Scientist: An arginine on one strand of this Sphingomonadaceae sulfurtransferase offers a nanobody both a backbone to hydrogen-bond with and a long side chain to lean against.

The target sequence is: MFGFSRKPAHRDVSPVELQALLREGTAIVVDVREPNEFAAGHIPGARNLPLSRFDPAALPDAGGKALILSCAGGKRSAMALDRCAASKSSVDTHLAGGFGAWTSAGLPVEK

The starting nanobody is: QVQLVETGGGLVQPGGSLRLSCTASGYPFRLFPMNWVRQAPGKGLEWLSGISYNGEITYYVDSVKGRFTISRDNAKNTLYLQMNSLQPDDTAVYFCARGPLVPTRGLDFSYWGQGTQVTVSS

Co-folded model of the target and the binder:
Amino acid sequence: MFGFSRKPAHRDVSPVELQALLREGTAIVVDVREPNEFAAGHIPGARNLPLSRFDPAALPDAGGKALILSCAGGKRSAMALDRCAASKSSVDTHLAGGFGAWTSAGLPVEK
Amino acid sequence: QVQLVETGGGLVQPGGSLRLSCTASGYPFRLFPMNWVRQAPGKGLEWLSGISYNGEITYYVDSVKGRFTISRDNAKNTLYLQMNSLQPDDTAVYFCARGPLVPTRGLDFSYWGQGTQVTVSS
């Protein structure tokens, strides 16, 4: 464990920050959980692109908006971001703590 | 509501220095690139400087390179412009503007501050 800071390859947003971006219309969410998890509840307006078949080329055109990845706790979305970096995609941001953190913050859920 | 508020303008003698601040609210400031733009009396908008979301990459128009320094403090939601060696042709209203999350060309910024007047005169 090193005692000095390193700049991460990934960027985090908090649930409150993500809600602010969504309200403003400056972000879209892509949820990389499996379809059954997504169907049980997801961030309003999110698109589903499961990590099990995740291809950065299949990500939707964000139209100048921030494209934010989300999963249950942050691990799968970090793996998806690694694939984005490997394919030279500019997508580098995910929801800190995933859908779990979103629901813990009491934020709206869509089914 | 996105708000950008510039402060720190004023009257300064040629060769002097000023530091402008731009305080942001209503959005996650740390996620967006930011820019300084000025408008001299009777002239159009001139882009001066830009800074990446995390402050690691900075850009300058040639006329201010070496004299102006852009910086940001994401913990305080504040953008800065340190202006040194000011000359009369630096007289303008200075605006901060939020850059897009995805790079685009031009001065097509969605949100601007109200501006702060800088006057360089003996």

Numbering runs sequentially along each chain, not by an antibody scheme. How do the two meet?

Colleague: All structures and binding effects here are computed rather than measured, so they may be mistaken. That arginine is target R11, touched by binder L31 in CDR1 and Y53 in CDR2. Binder R30 and R98 form salt bridges with target helix residues E17 and E24, while binder P28 and F32 rest against target L21.

Scientist: Take Y53->E/E56->W in CDR2. Y53 lies against target R11, and E56 has no lasting contact. What does the pair do to the strength of the complex?

Colleague: It weakens it greatly in the prediction, leaving no reliable pose. Losing the aromatic ring may matter, but the two mutations aren't separated.

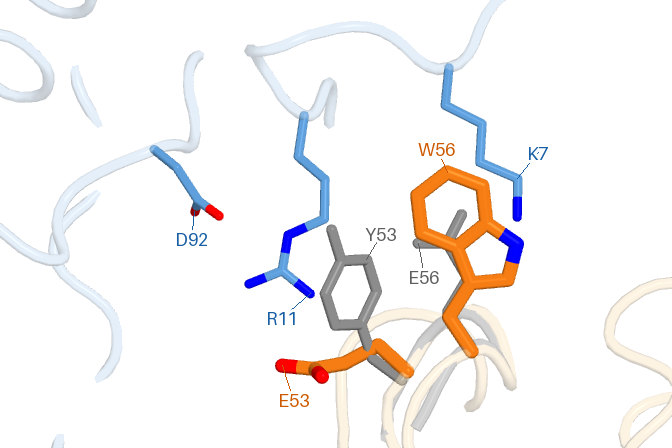
Y53->E/E56->W overlaid on the parent pose near target K7, R11 and D92, with old side chains gray, new ones orange and target residues blue. These views use one predicted model apiece and draw its polar contacts as dashes; the description keeps to bonds found in a majority of the models.

Scientist: In Y53->W/V102->N, the tyrosine on target R11 changes along with a CDR3 valine touching target G64. Is this candidate expected to bind less well than the parent sequence?

Colleague: No, far better binding is predicted, and this becomes the parent sequence. W53 stays on target R11, and N102 meets target A66. Binder L31 adds contact with target E17, and binder L101 gains a backbone hydrogen bond to R11. A broader ring may suit arginine's flat, charged end, though either mutation could be responsible.

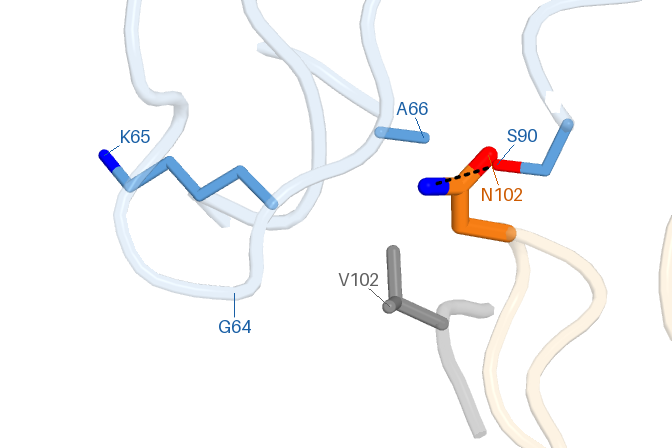
V102->N beside target G64, K65, A66 and S90.

Scientist: Suppose someone swaps in W53->E, replacing the ring on target R11. Is that an upgrade for binding?

Colleague: No, a large predicted downgrade, with no dependable placement. An opposite charge apparently cannot substitute for aromatic packing on this arginine.

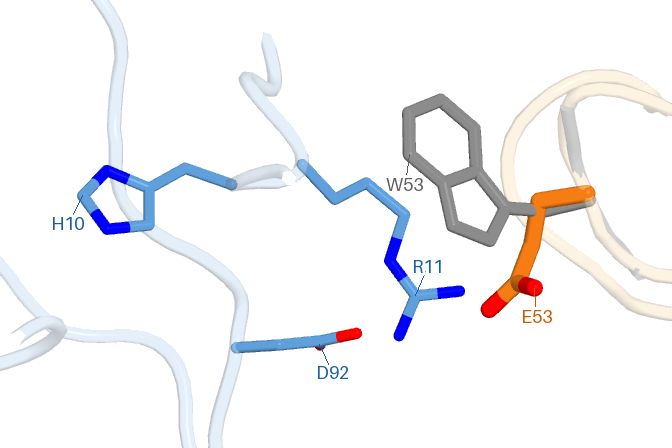
W53->E overlaid on the parent pose near target H10, R11 and D92.

Scientist: CDR3's L101 touches target R11, L21 and A66. What does L101->I do to the complex?

Colleague: It is predicted to weaken it. I101 keeps the backbone hydrogen bond but stops packing against R11, perhaps because it branches closer to the backbone. A new bond from binder N102 to the backbone of target K65 doesn't appear to compensate.

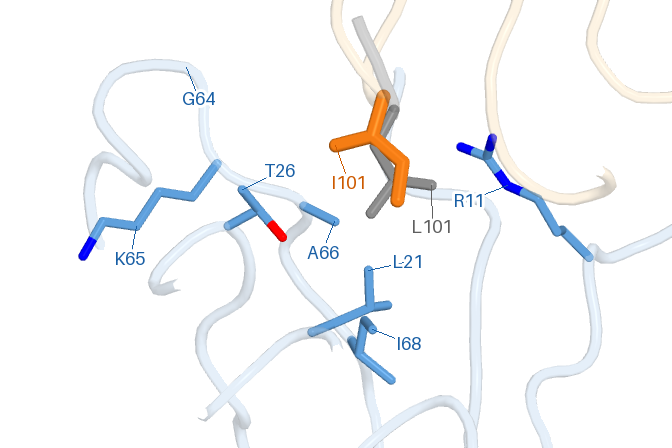
L101->I among target R11, L21, K65 and A66.

Scientist: L31 bonds to target R11 through its backbone and nestles against R11, V13 and E17, while CDR3's Y111 grazes target E24. Would one expect L31->Q/Y111->E to bind less well?

Colleague: Yes, it is expected to bind much less well, and no convincing pose emerges. Glutamine may suit the greasy V13 contact poorly, or glutamate may repel E24.

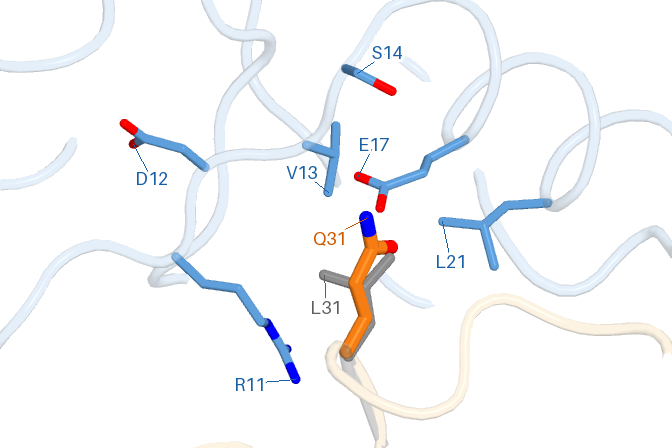
L31->Q overlaid on the parent pose near target R11, V13 and E17.

Scientist: Suppose P103->K replaces the CDR3 proline resting on target S90. Is that an upgrade?

Colleague: No, more of a wash in the prediction, so proline stays. Lysine finds no steady partner, suggesting that the S90 contact contributes little.

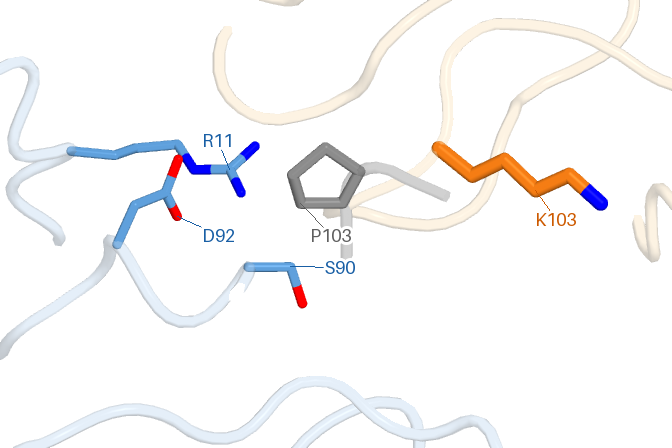
P103->K near target R11, S90 and D92.

Scientist: W53->E/N102->H changes the residues touching target R11 and A66, respectively. What does that do to the complex?

Colleague: It sharply weakens predicted binding, with no settled pose. W53->E does that alone, so histidine's effect can't be read.

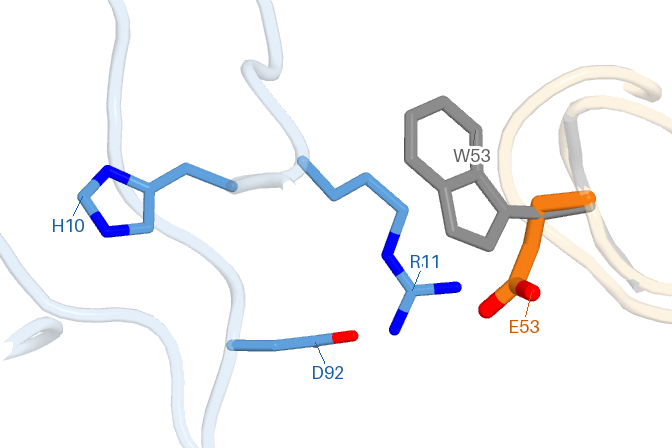
W53->E overlaid on the parent pose beside target H10, R11 and D92.

Scientist: Is W53->L, at that same contact with target R11, expected to bind less well?

Colleague: Yes, its predicted binding is weaker. The nanobody sits differently, with L53 against target G64, K65 and A66. Being hydrophobic seems insufficient here, and a flat aromatic face probably matters.

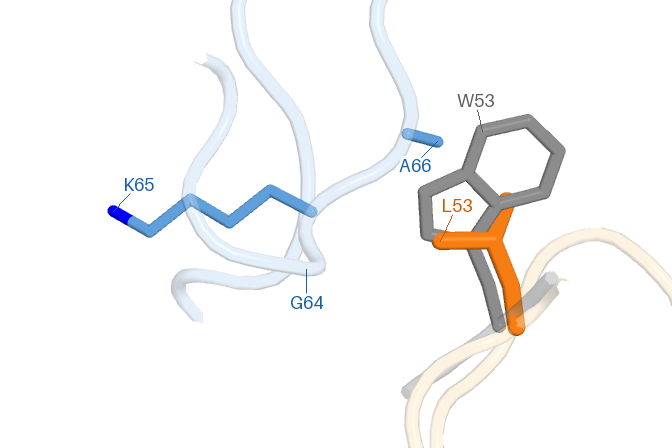
W53->L near target G64, K65 and A66, with the parent overlaid on the new pose.

Scientist: CDR2's N54 has no regular target contact. Would swapping in N54->V be an upgrade?

Colleague: No, a large computed downgrade. The pose shifts, and valine has no regular contact either, so the contacts don't explain it.

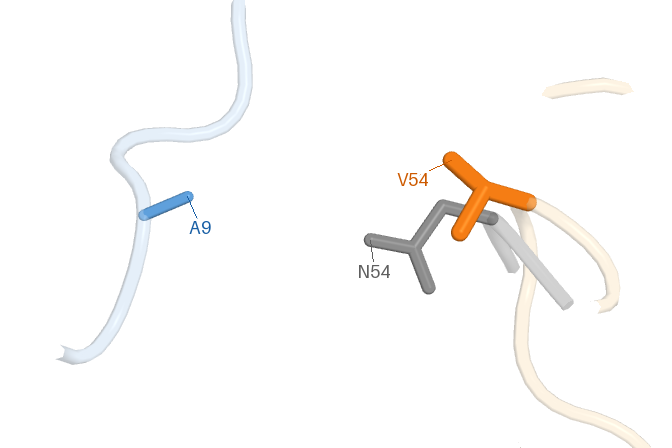
N54->V near target A9.

Scientist: L31->T/Y111->H alters the leucine on target R11, V13 and E17 and the tyrosine skimming target E24. What happens to the strength of the complex?

Colleague: It is predicted to drop steeply, and the binder's placement becomes uncertain. Small, polar threonine may not fill leucine's space, although histidine could contribute.

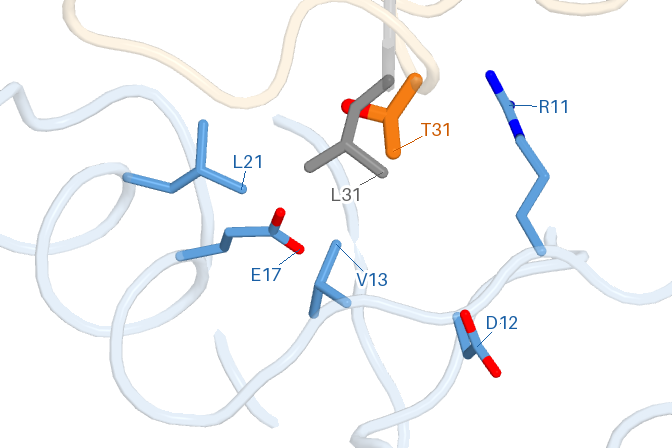
L31->T among target R11, V13, E17 and L21.

Scientist: In CDR3, R98 pairs with target E24, and L101 contacts target R11, L21 and A66. Would one expect R98->F/L101->D to bind less well?

Colleague: Yes, it is expected to bind far more weakly, without a trustworthy pose. This candidate removes a salt bridge and puts a charge on a largely nonpolar patch, and either could be costly.

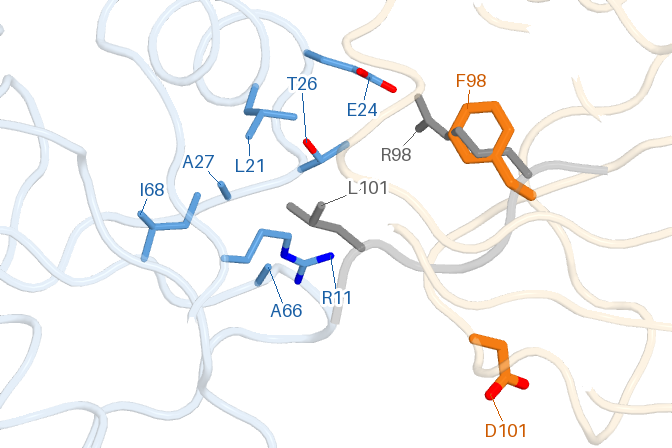
R98->F/L101->D overlaid on the parent pose near target R11, L21, E24 and A66.

Scientist: Suppose L101->V/Y111->F replaces that same leucine and the tyrosine brushing target E24. Is that an upgrade?

Colleague: No, the prediction is about even, and the parent sequence stays. The pose differs, and neither new residue holds a target contact. The contacts don't explain why binding is expected to hold up.

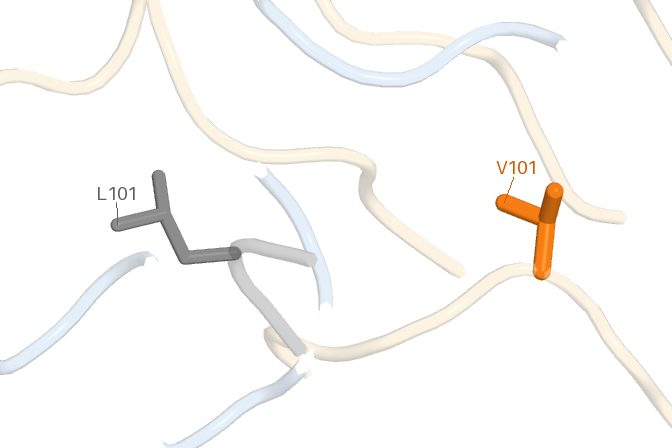
L101->V with the parent overlaid on the new pose and no target residue close enough to draw.

Scientist: In CDR1, P28 lies against target E17 and L21, while R30 pairs with E17 and hydrogen-bonds to the backbone of target D12. What does P28->L/R30->W do to the complex?

Colleague: It greatly weakens the modelled complex, leaving no clear pose. Tryptophan cannot make the salt bridge, and losing proline may also loosen the loop.

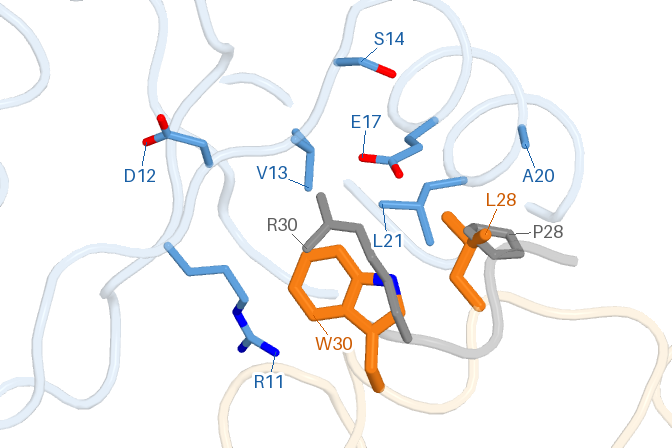
P28->L/R30->W near target D12, E17, A20 and L21.

Scientist: L101 touches target R11, L21 and A66, and N102 also meets A66. Is L101->Q/N102->Y expected to bind less well than the parent sequence?

Colleague: Yes, its predicted binding is much weaker, with no reliable arrangement. Polar glutamine may spoil leucine's packing, but this candidate alone can't apportion the effect.

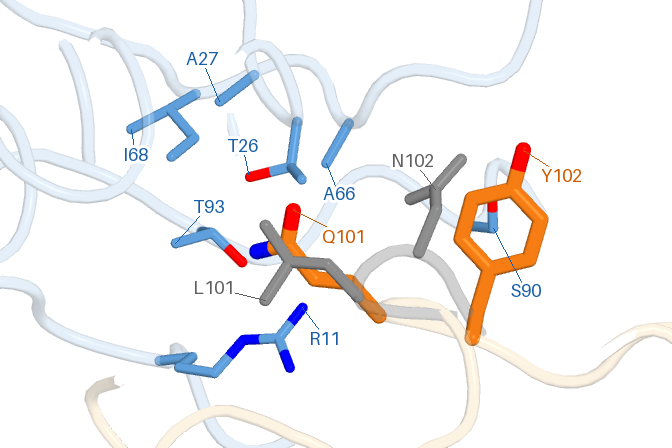
L101->Q/N102->Y overlaid on the parent pose near target R11, A66, I68 and T93.

Scientist: Suppose R98->N/N102->Y replaces the partners of target E24 and A66. Is that an upgrade?

Colleague: No, a severe predicted downgrade, and the pose is unresolved. Asparagine lacks arginine's reach and charge, so the missing salt bridge is a plausible cause.

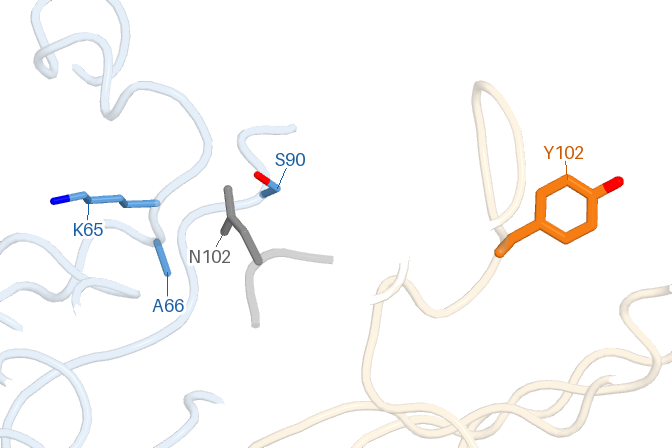
N102->Y overlaid on the parent pose near target K65, A66 and S90.

Scientist: R30->M changes only the arginine linked to target D12 and E17. What does it do to the complex?

Colleague: It weakens it drastically in the prediction, with no credible pose. Methionine is also long and flexible, so arginine's charge and hydrogen bonding are probably what count.

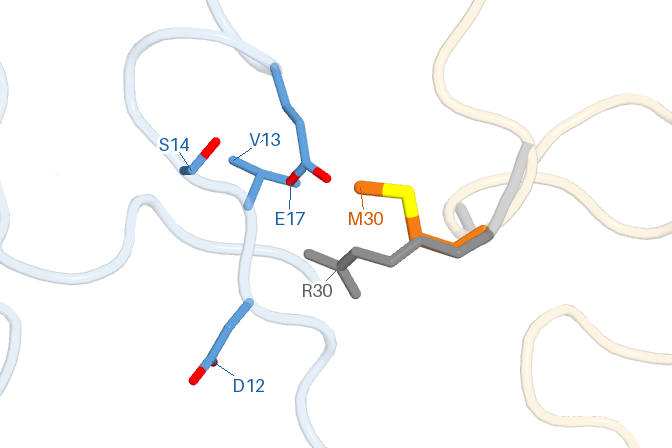
R30->M overlaid on the parent pose near target D12, V13, S14 and E17.

Scientist: Would one expect N102->Y alone, at the contact with target A66, to bind less well than the parent sequence?

Colleague: No, it is expected to bind better, and it is carried forward. Y102 spreads over target A66, L67, S90 and V91, hydrogen-bonding to T93 and the backbone of L67. Binder F32 also gains target T26. The ring likely fills space asparagine cannot, while its hydroxyl finds polar partners. That points to L101->Q and R98->N as the liabilities in the earlier pairs.

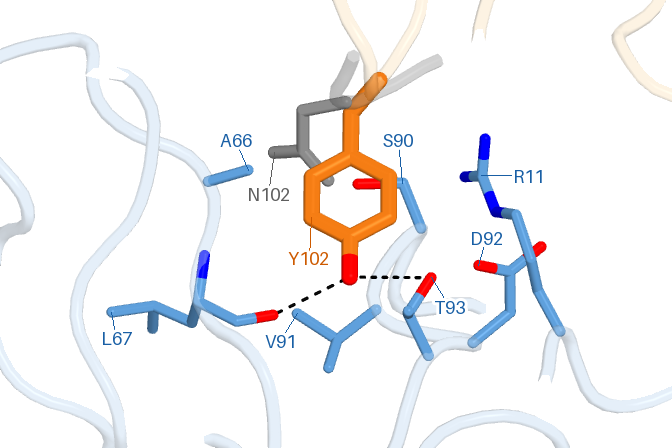
N102->Y among target A66, L67, S90, V91 and T93.

Scientist: Suppose R30->W/Y102->V replaces both that tyrosine and the arginine on target D12 and E17. Is that an upgrade?

Colleague: No, a major computed downgrade, with no firm placement. Valine lacks tyrosine's reach and hydroxyl, and tryptophan lacks arginine's charge, so both may contribute.

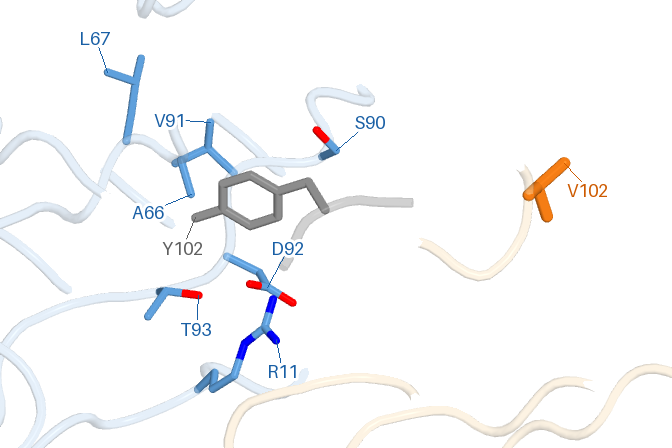
Y102->V overlaid on the parent pose near target A66, L67, V91 and T93.

Scientist: L101 now sits against target R11, A66 and I68, keeping its backbone bond to R11. What does L101->W do to the complex?

Colleague: It is predicted to weaken it greatly. The nanobody adopts another pose, with W101 on target G63 and G64. The ring is probably too bulky for leucine's niche.

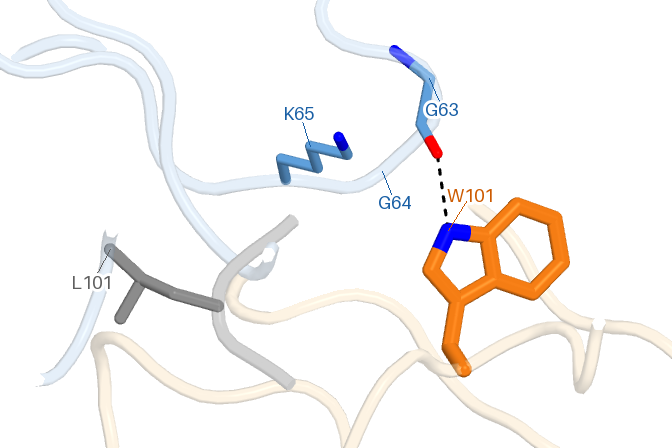
L101->W near target G63, G64 and K65, with the parent overlaid on the new pose.

Scientist: Which candidate comes out best overall?

Colleague: The one carrying Y53->W/V102->Y relative to the start. It is predicted to bind far better than the starting nanobody, with moderate confidence in the modelled interface.

Its sequence is: QVQLVETGGGLVQPGGSLRLSCTASGYPFRLFPMNWVRQAPGKGLEWLSGISWNGEITYYVDSVKGRFTISRDNAKNTLYLQMNSLQPDDTAVYFCARGPLYPTRGLDFSYWGQGTQVTVSS

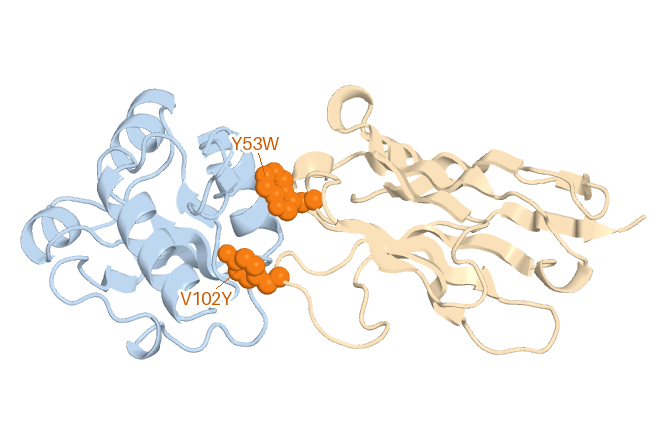
The whole final complex, with the target pale blue, the binder pale orange and side chains that differ from the start as orange spheres.

Scientist: So what does this target want from a binder?

Colleague: The predictions favor surrounding target R11 with an aromatic residue at binder position 53, tryptophan in the best candidate, and leucines at 31 and 101 that combine packing with backbone hydrogen bonds. They favor arginines at binder 30 and 98, facing target E17 and E24, and tyrosine at 102 to pack and hydrogen-bond around target L67 and T93. The case for 31 and 98 is less direct, since they change only alongside other mutations.

Binder position 103 appears to tolerate lysine. The predictions disfavor removing either arginine's charge, putting glutamate or leucine at 53, making 31 or 101 polar, and placing isoleucine or tryptophan at 101. They also favor asparagine over valine at 54, so a residue without steady target contact is not necessarily free to change.